# Side-chain replacements in a nanobody against ribosomal-protein-alanine N-acetyltransferase

The target is ribosomal-protein-alanine N-acetyltransferase from Lactobacillales.

Target sequence: MNHCGTQEIESERLLLRKFEENDAELMYKNWANDTEVTQFLTWPAHESSDETRSLLKNGILSYEDPDTYRWCIVLKETGEPIGSISVVSISTRVESVELGYCIGKEYWNKGFMTETLKEIVFFLFKDIGVNRIEAHVDPRNAGSGKVLEKSGLTYTGLRRQVAINNTGLCDIMTYEIIRQDYSSL

Starting nanobody, numbered sequentially along its chain: QVQLVESGGGLVQPGGSLRLSCAASGFTLSSSSLLFMGWFRQAPGQGLEAVAAIRASNGETYYADSVKGRFTISRDNSKNTLYLQMNSLRAEDTAVYYCAALFLGKGYTTGLFDYWGQGTLVTVSS

Backbone model:
């Protein structure tokens, strides 16, 4: 793996860039305050934009690390942050990464996360040189599973009662893709 | 370096009680980067299952249905220790019990725990 940090990526409708402290108001408004968005995540919905701002301020220094991959998803049409995607775990030994993501409820079912995932998968295989990409989904979050499949990841298993999210103890479904199966290399 | 060390396992009769402890080192239970602490178990020939969890920021607790009302997760931040009080033990509670920690990473997670102890065996048998 050749880590190069969070690089700006552009797709047809989206700009993927680093978070900035001034994203706090729109991040709070567009997804971080919404319990429907955070339902299957591990962090509770934010109670104020000041909480969002504090978390962004604390997180910005991590961009100095070349293994930090955390994107703000910006809708080009409006210039607004609409969601987030990041590498949440790295296994250097087997060159594997885990993705985590969320997007505001107003932007569901419009192909935005699929568009994002395809760009991130390409970047990770092409520029970073990972061997394996995975994501884990609560089975009750059917929309997330469909997004992963449309993005080229394959369902490989259910693990029962091994995880936790805002609903409590939960199952997970694992989706993954390896370099040898990635046909656009 | 994060380490978790379980203790308090052993042999106990059905209906009995046992208290497990998990000593944490390399971080504090009050750390702002800690999201959850939890207990998991694996019975012989079975998969791993979650037993209980506690949210680090506010102490909110979660339990598997199979243990609700019988088990209590708790912590003592001054001793950097997580506990599992197990009452009304049944043969089905026989398992290796693991302590686990979930941290806020550089992004958000799907709730898979990051760090694990070596486990302590609990046997419920007459």

Every structure and binding outcome here comes from computation rather than measurement.

## S32Y

The predicted effect of S32Y on affinity is negligible. Neither serine nor the much larger tyrosine keeps up a contact with the target from this position in the binder's CDR1, so the added ring appears to have nothing to engage. The starting design remains the running best.

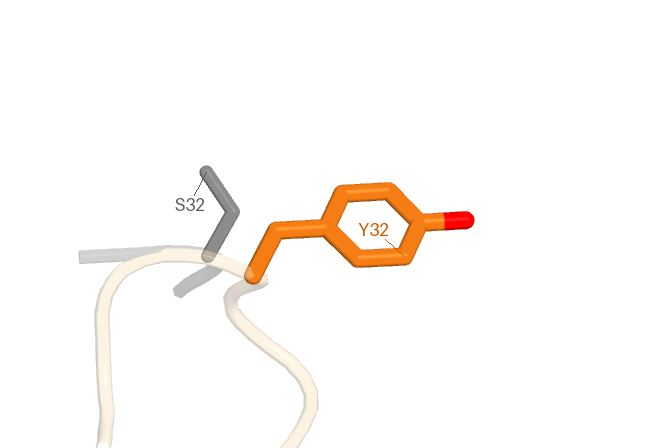
S32Y, with the old side chain in gray and the new one in orange; target residues are blue in close-ups, but none is near enough to be drawn here. Dashes in these pictures mark polar contacts in a single prediction; the discussion ignores those that don't recur across predictions.

## R55A

For R55A, in CDR2, the consequence is far weaker predicted binding. The arginine hydrogen-bonds to the backbone of target T42 and to target N166, and rests against target P44. Alanine has neither the reach nor the polar tip for these interactions, which may be why the variant cannot be placed reliably on the target. Arginine stays.

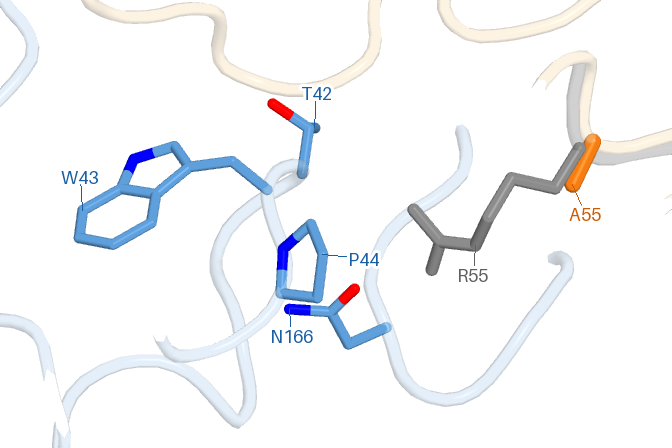
R55A beside target T42, W43, P44 and N166.

## T109S

With T109S, in CDR3, predicted binding improves. Threonine only grazes target T42 and V88, whereas serine settles against T42. Its neighbors change partners too: binder Y108 trades target W43 for V88, and binder T110 lies against target E98 instead of H136. Serine keeps the hydroxyl but lacks the methyl branch, which may let the loop seat more comfortably. This variant becomes the running best.

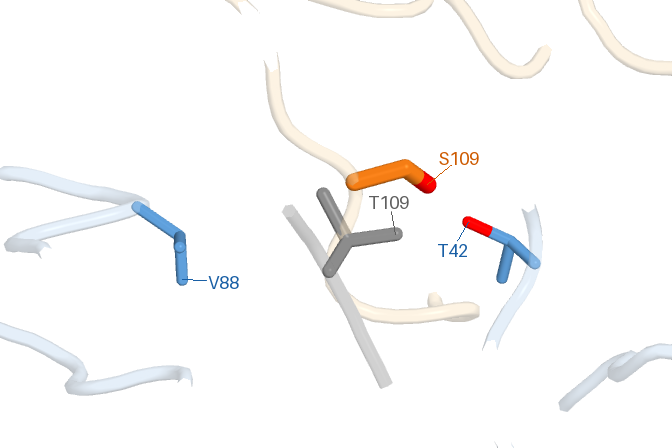
T109S with target T42 and V88.

## R55H

The expected effect of R55H on affinity is strongly detrimental. In the running best, arginine still links the backbone of target T42 with target N166 through hydrogen bonds; with histidine, no dependable binding arrangement emerges. Histidine can form hydrogen bonds but is shorter, so this result and that of alanine suggest a need for arginine's length and multiple donors. R55 is retained.

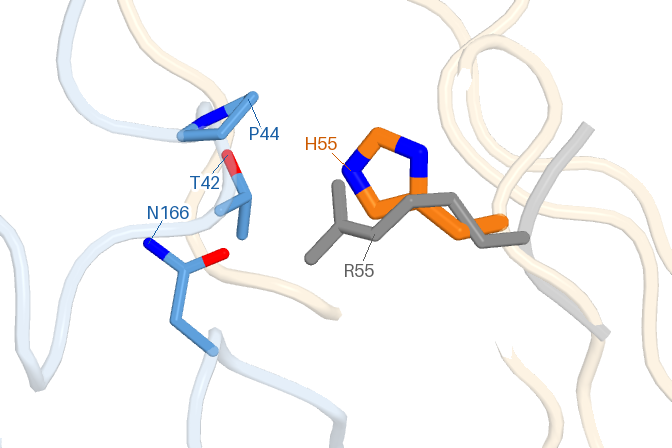
R55H near target T42, P44 and N166.

## S109V

In the case of S109V, modelled binding worsens. Serine's close fit against target T42 gives way to a backbone hydrogen bond with the same residue. Valine, like the original threonine, branches at its first side-chain carbon, and both fare worse than serine. Bulk close to the main chain is therefore a plausible liability in this stretch of CDR3. Serine is kept.

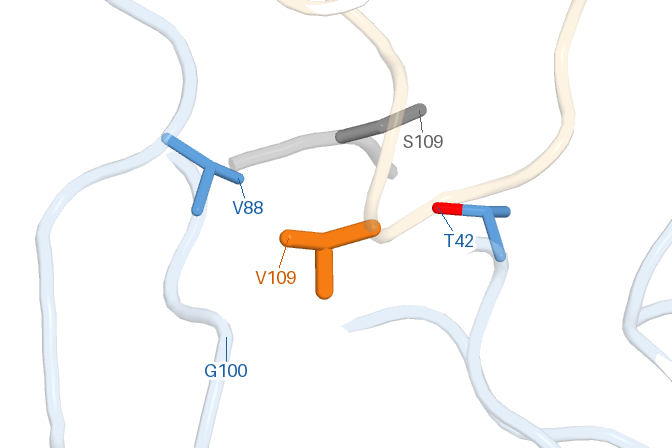
S109V among target T42, V88 and G100.

## Y108P

With Y108P, binding is predicted to strengthen. The CDR3 tyrosine lies on the target strand residues S86 and V88, while proline meets a different patch, formed by target L41, G100, Y101 and C102. Binder L102 gains contact with target T42, and binder K106 adds a backbone hydrogen bond with target S86. Binder T110 shifts its packing from target E98 back to H136, and binder S109 loses its packing against target T42.

Proline's compact ring may both fit the new patch and restrain the loop in a useful shape. It joins S109 in the running best.

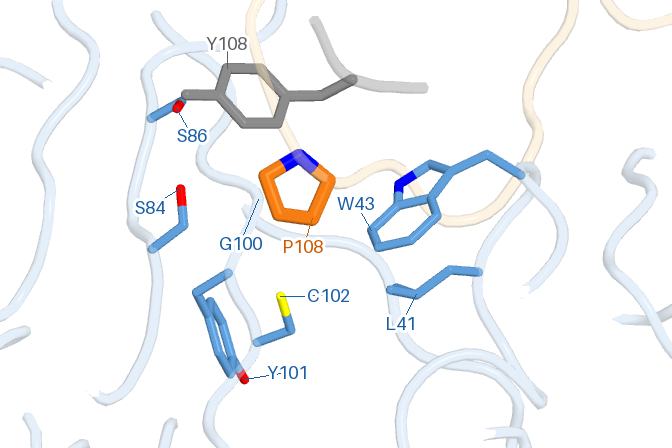
Y108P, with the old binder laid onto the new pose, among target L41, W43, S84, S86, G100, Y101 and C102.

## F113M

The computed effect of F113M on affinity is beneficial. Both CDR3 side chains rest on target I164, so the contact differences lie elsewhere. Binder L35 now meets target W43, binder F36 reaches target N165, and binder F40 gains contact with target I164 as binder Y62 loses it. A flexible methionine may preserve hydrophobic contact while letting its surroundings settle better than a rigid ring does. The replacement is carried forward with P108 and S109.

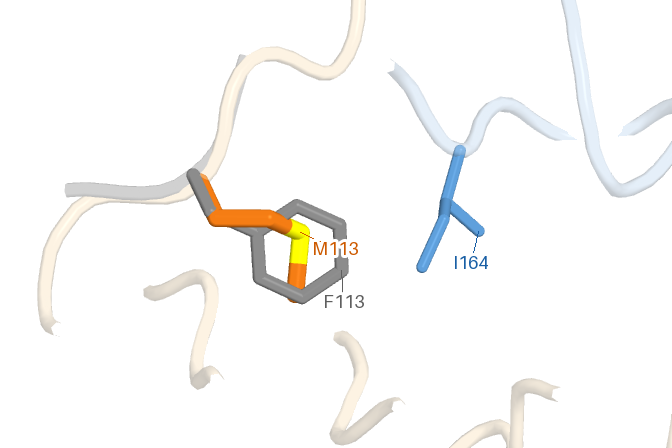
F113M against target I164.

## G38V

For G38V, in CDR1, the prediction is that binding worsens. Valine, like glycine, only brushes target I164. Meanwhile binder F36 loses target T42 and N165, and binder F40 loses target I164, although binder Y62 regains it. The added side chain seems to disturb nearby aromatic residues while contributing little itself. The running best keeps glycine.

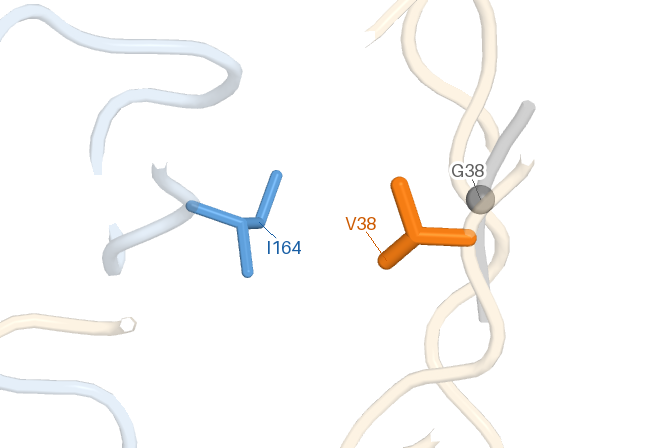
G38V next to target I164.

## G38D

With G38D, predicted binding weakens sharply, and the binder has no reliable placement on the target. Glycine sits just within reach of target I164. An aspartate here would bring both extra volume and a negative charge beside that hydrophobic side chain, and either could be costly. The replacement is not adopted.

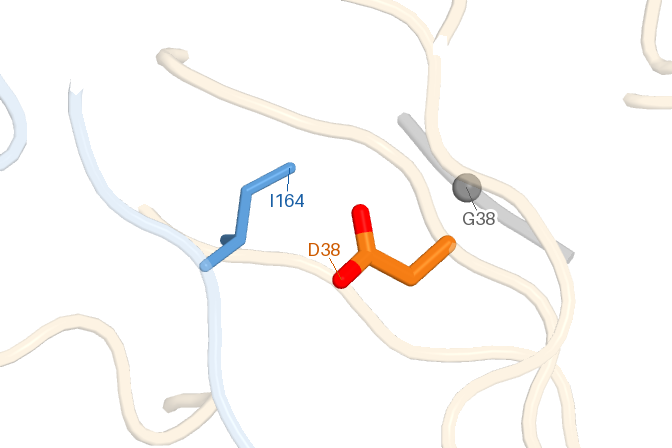
G38D and target I164.

## L112W

The effect of L112W on predicted affinity is detrimental. This CDR3 leucine lies against target H136, V162 and I172. Tryptophan keeps those partners, reaches target R159 and adds a hydrogen bond to target H136, so the contacts alone do not explain the loss. The large ring may be awkward to accommodate. Leucine remains.

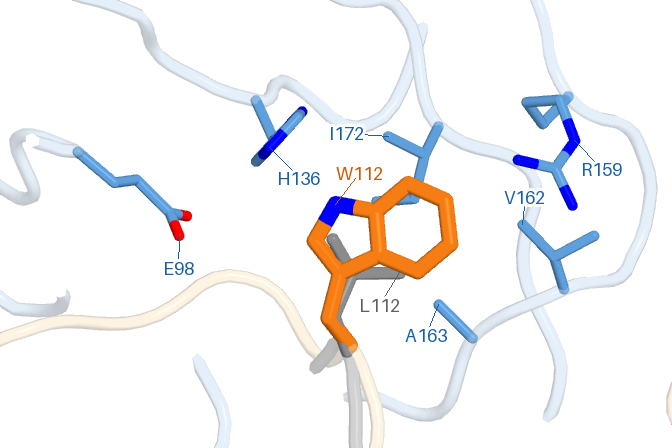
L112W among target E98, H136, R159, V162, A163 and I172.

## G38I

When the replacement is G38I, modelled binding becomes much worse. Isoleucine presses against target I164, which glycine scarcely reaches, but binder F40 and A53 both lose that residue, and binder F36 loses target N165. Taken with valine and aspartate, this suggests that glycine's value is the room it leaves for other binder residues to close around target I164. G38 stays.

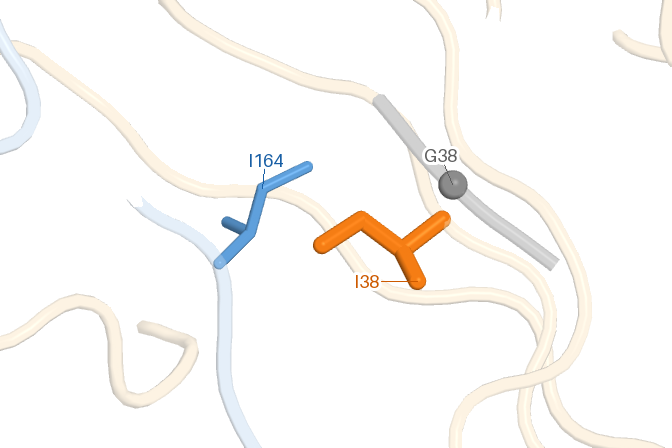
G38I alongside target I164.

## S109G

With S109G, binding is expected to hold steady. In the running best, serine now hydrogen-bonds to target T42, whereas glycine makes only glancing contact with target L41, T42 and V88. That bond appears dispensable, or its loss is offset by greater backbone freedom. Together with threonine and valine, glycine suggests that small size matters more here than a hydroxyl. Without a gain, the running best keeps serine.

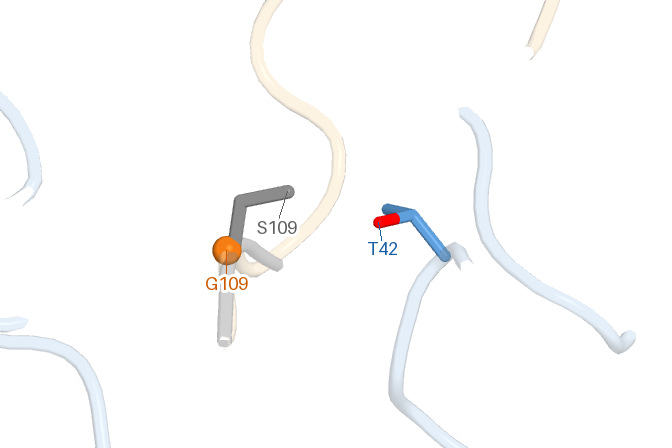
S109G beside target T42.

## L112V

The predicted effect of L112V on affinity is unfavorable. Leucine's packing against target H136, V162 and I172 dwindles to marginal contact with target H136, A163 and I172. Valine is also hydrophobic but is a carbon shorter, and it probably falls short of this strand surface. The running best is unchanged.

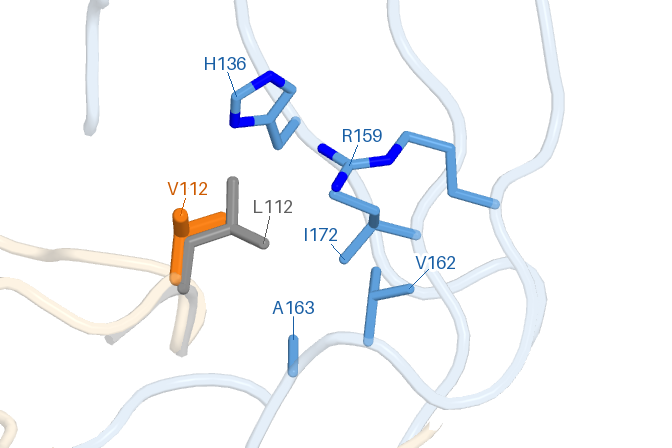
L112V with target H136, R159, V162, A163 and I172.

## L112D

As for L112D, computed binding holds at about the same level. Aspartate gives up leucine's nonpolar contacts but forms a hydrogen bond with target H136 and a salt bridge with target R159. It also lies near the like charge of target E98. The gains and penalties plausibly cancel on a surface that offers both polar and hydrophobic partners. Leucine is retained.

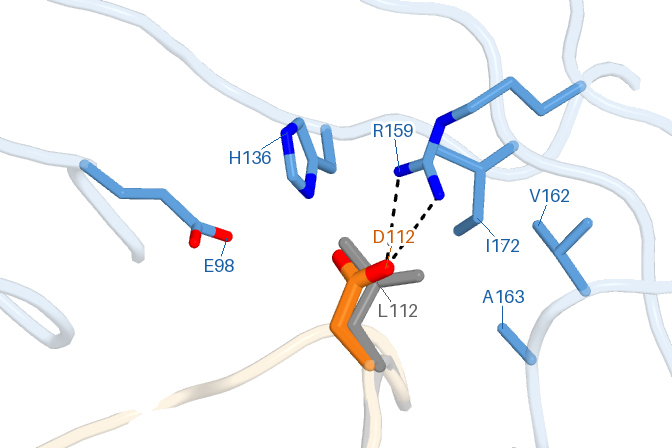
L112D near target E98, H136, R159, V162, A163 and I172.

## M113V

With M113V, predicted binding weakens. Methionine reaches target I164, while valine has no lasting target contact. Binder L35 also loses target W43, and binder F36 loses target T42. New packing between binder A50 and target Q161, and a main-chain hydrogen bond between binder S109 and target T42, apparently do not compensate. Valine seems too short for this position, and methionine stays.

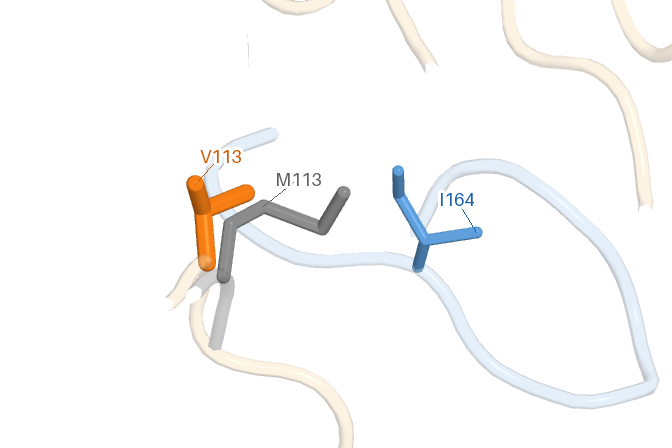
M113V and target I164.

## P108L

The modelled effect of P108L on affinity is adverse. Leucine keeps proline's contacts with target G100, Y101 and C102, exchanges target L41 for W43, and adds a backbone hydrogen bond with target S86. Next to it, binder S109 loses its hydrogen bond to target T42. Since both leucine and tyrosine trail proline, compactness or backbone restraint probably matters more than hydrophobic area. P108 is kept.

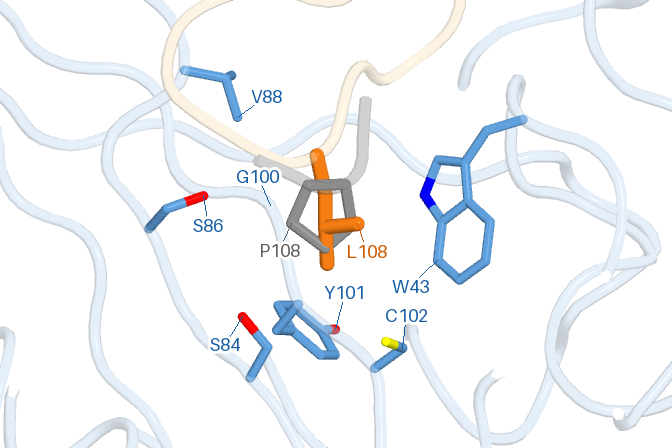
P108L among target W43, S84, S86, V88, G100, Y101 and C102.

## F36S

For F36S, in CDR1, the predicted consequence is a large loss of binding. The phenylalanine ring spans target T42, I164 and N165, joining stretches that lie far apart in the target's sequence. With serine, no trustworthy complex is obtained, probably because a small polar side chain cannot replace that broad packing surface. Phenylalanine remains.

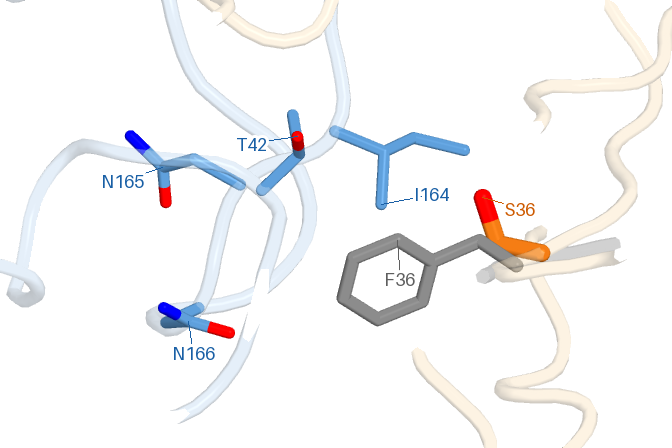
F36S with target T42, I164, N165 and N166.

## The design with Y108P, T109S and F113M

The best design overall carries Y108P, T109S and F113M, all in CDR3. It is predicted to bind far better than the starting nanobody, and its interface is modelled with confidence.

Final sequence: QVQLVESGGGLVQPGGSLRLSCAASGFTLSSSSLLFMGWFRQAPGQGLEAVAAIRASNGETYYADSVKGRFTISRDNSKNTLYLQMNSLRAEDTAVYYCAALFLGKGPSTGLMDYWGQGTLVTVSS

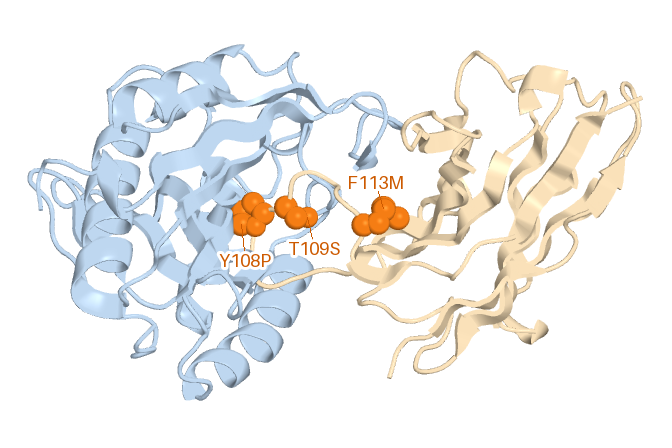
The whole final complex, with the target in pale blue, the binder in pale orange and the side chains that differ from the start as orange spheres.

## What this target wants from a binder

The predictions favor a close nonpolar enclosure of target I164, supplied here by binder F36, F40, A53 and M113. Within it, they prefer a broad aromatic ring at binder position 36, a long, flexible hydrophobic side chain at 113, and glycine at 38, apparently to leave room. Beside it, they strongly favor arginine at binder position 55, linking target T42 and N166.

In CDR3, the predictions favor proline at 108, against target L41 and G100 to C102, followed by a small unbranched residue at 109, either serine or glycine. Binder position 112 accepts leucine, which packs against the target's strands, or aspartate, which pairs with target H136 and R159. Main-chain hydrogen bonds from binder A50 to target Q161 and from binder G111 to target I164 appear in both the starting and final models, as does the salt bridge from binder K106 to target D67, although no variant tests their worth.

The changes to avoid, according to the predictions, are shortening binder R55, removing the ring of F36 and adding a side chain at 38, where even valine is costly. Smaller but clear penalties attend threonine or valine at 109, tyrosine or leucine at 108, valine at 112 or 113, and tryptophan at 112. Added contact at a single position is a poor guide on this surface: G38I and L112W both touch the target more, yet both are predicted to bind less well.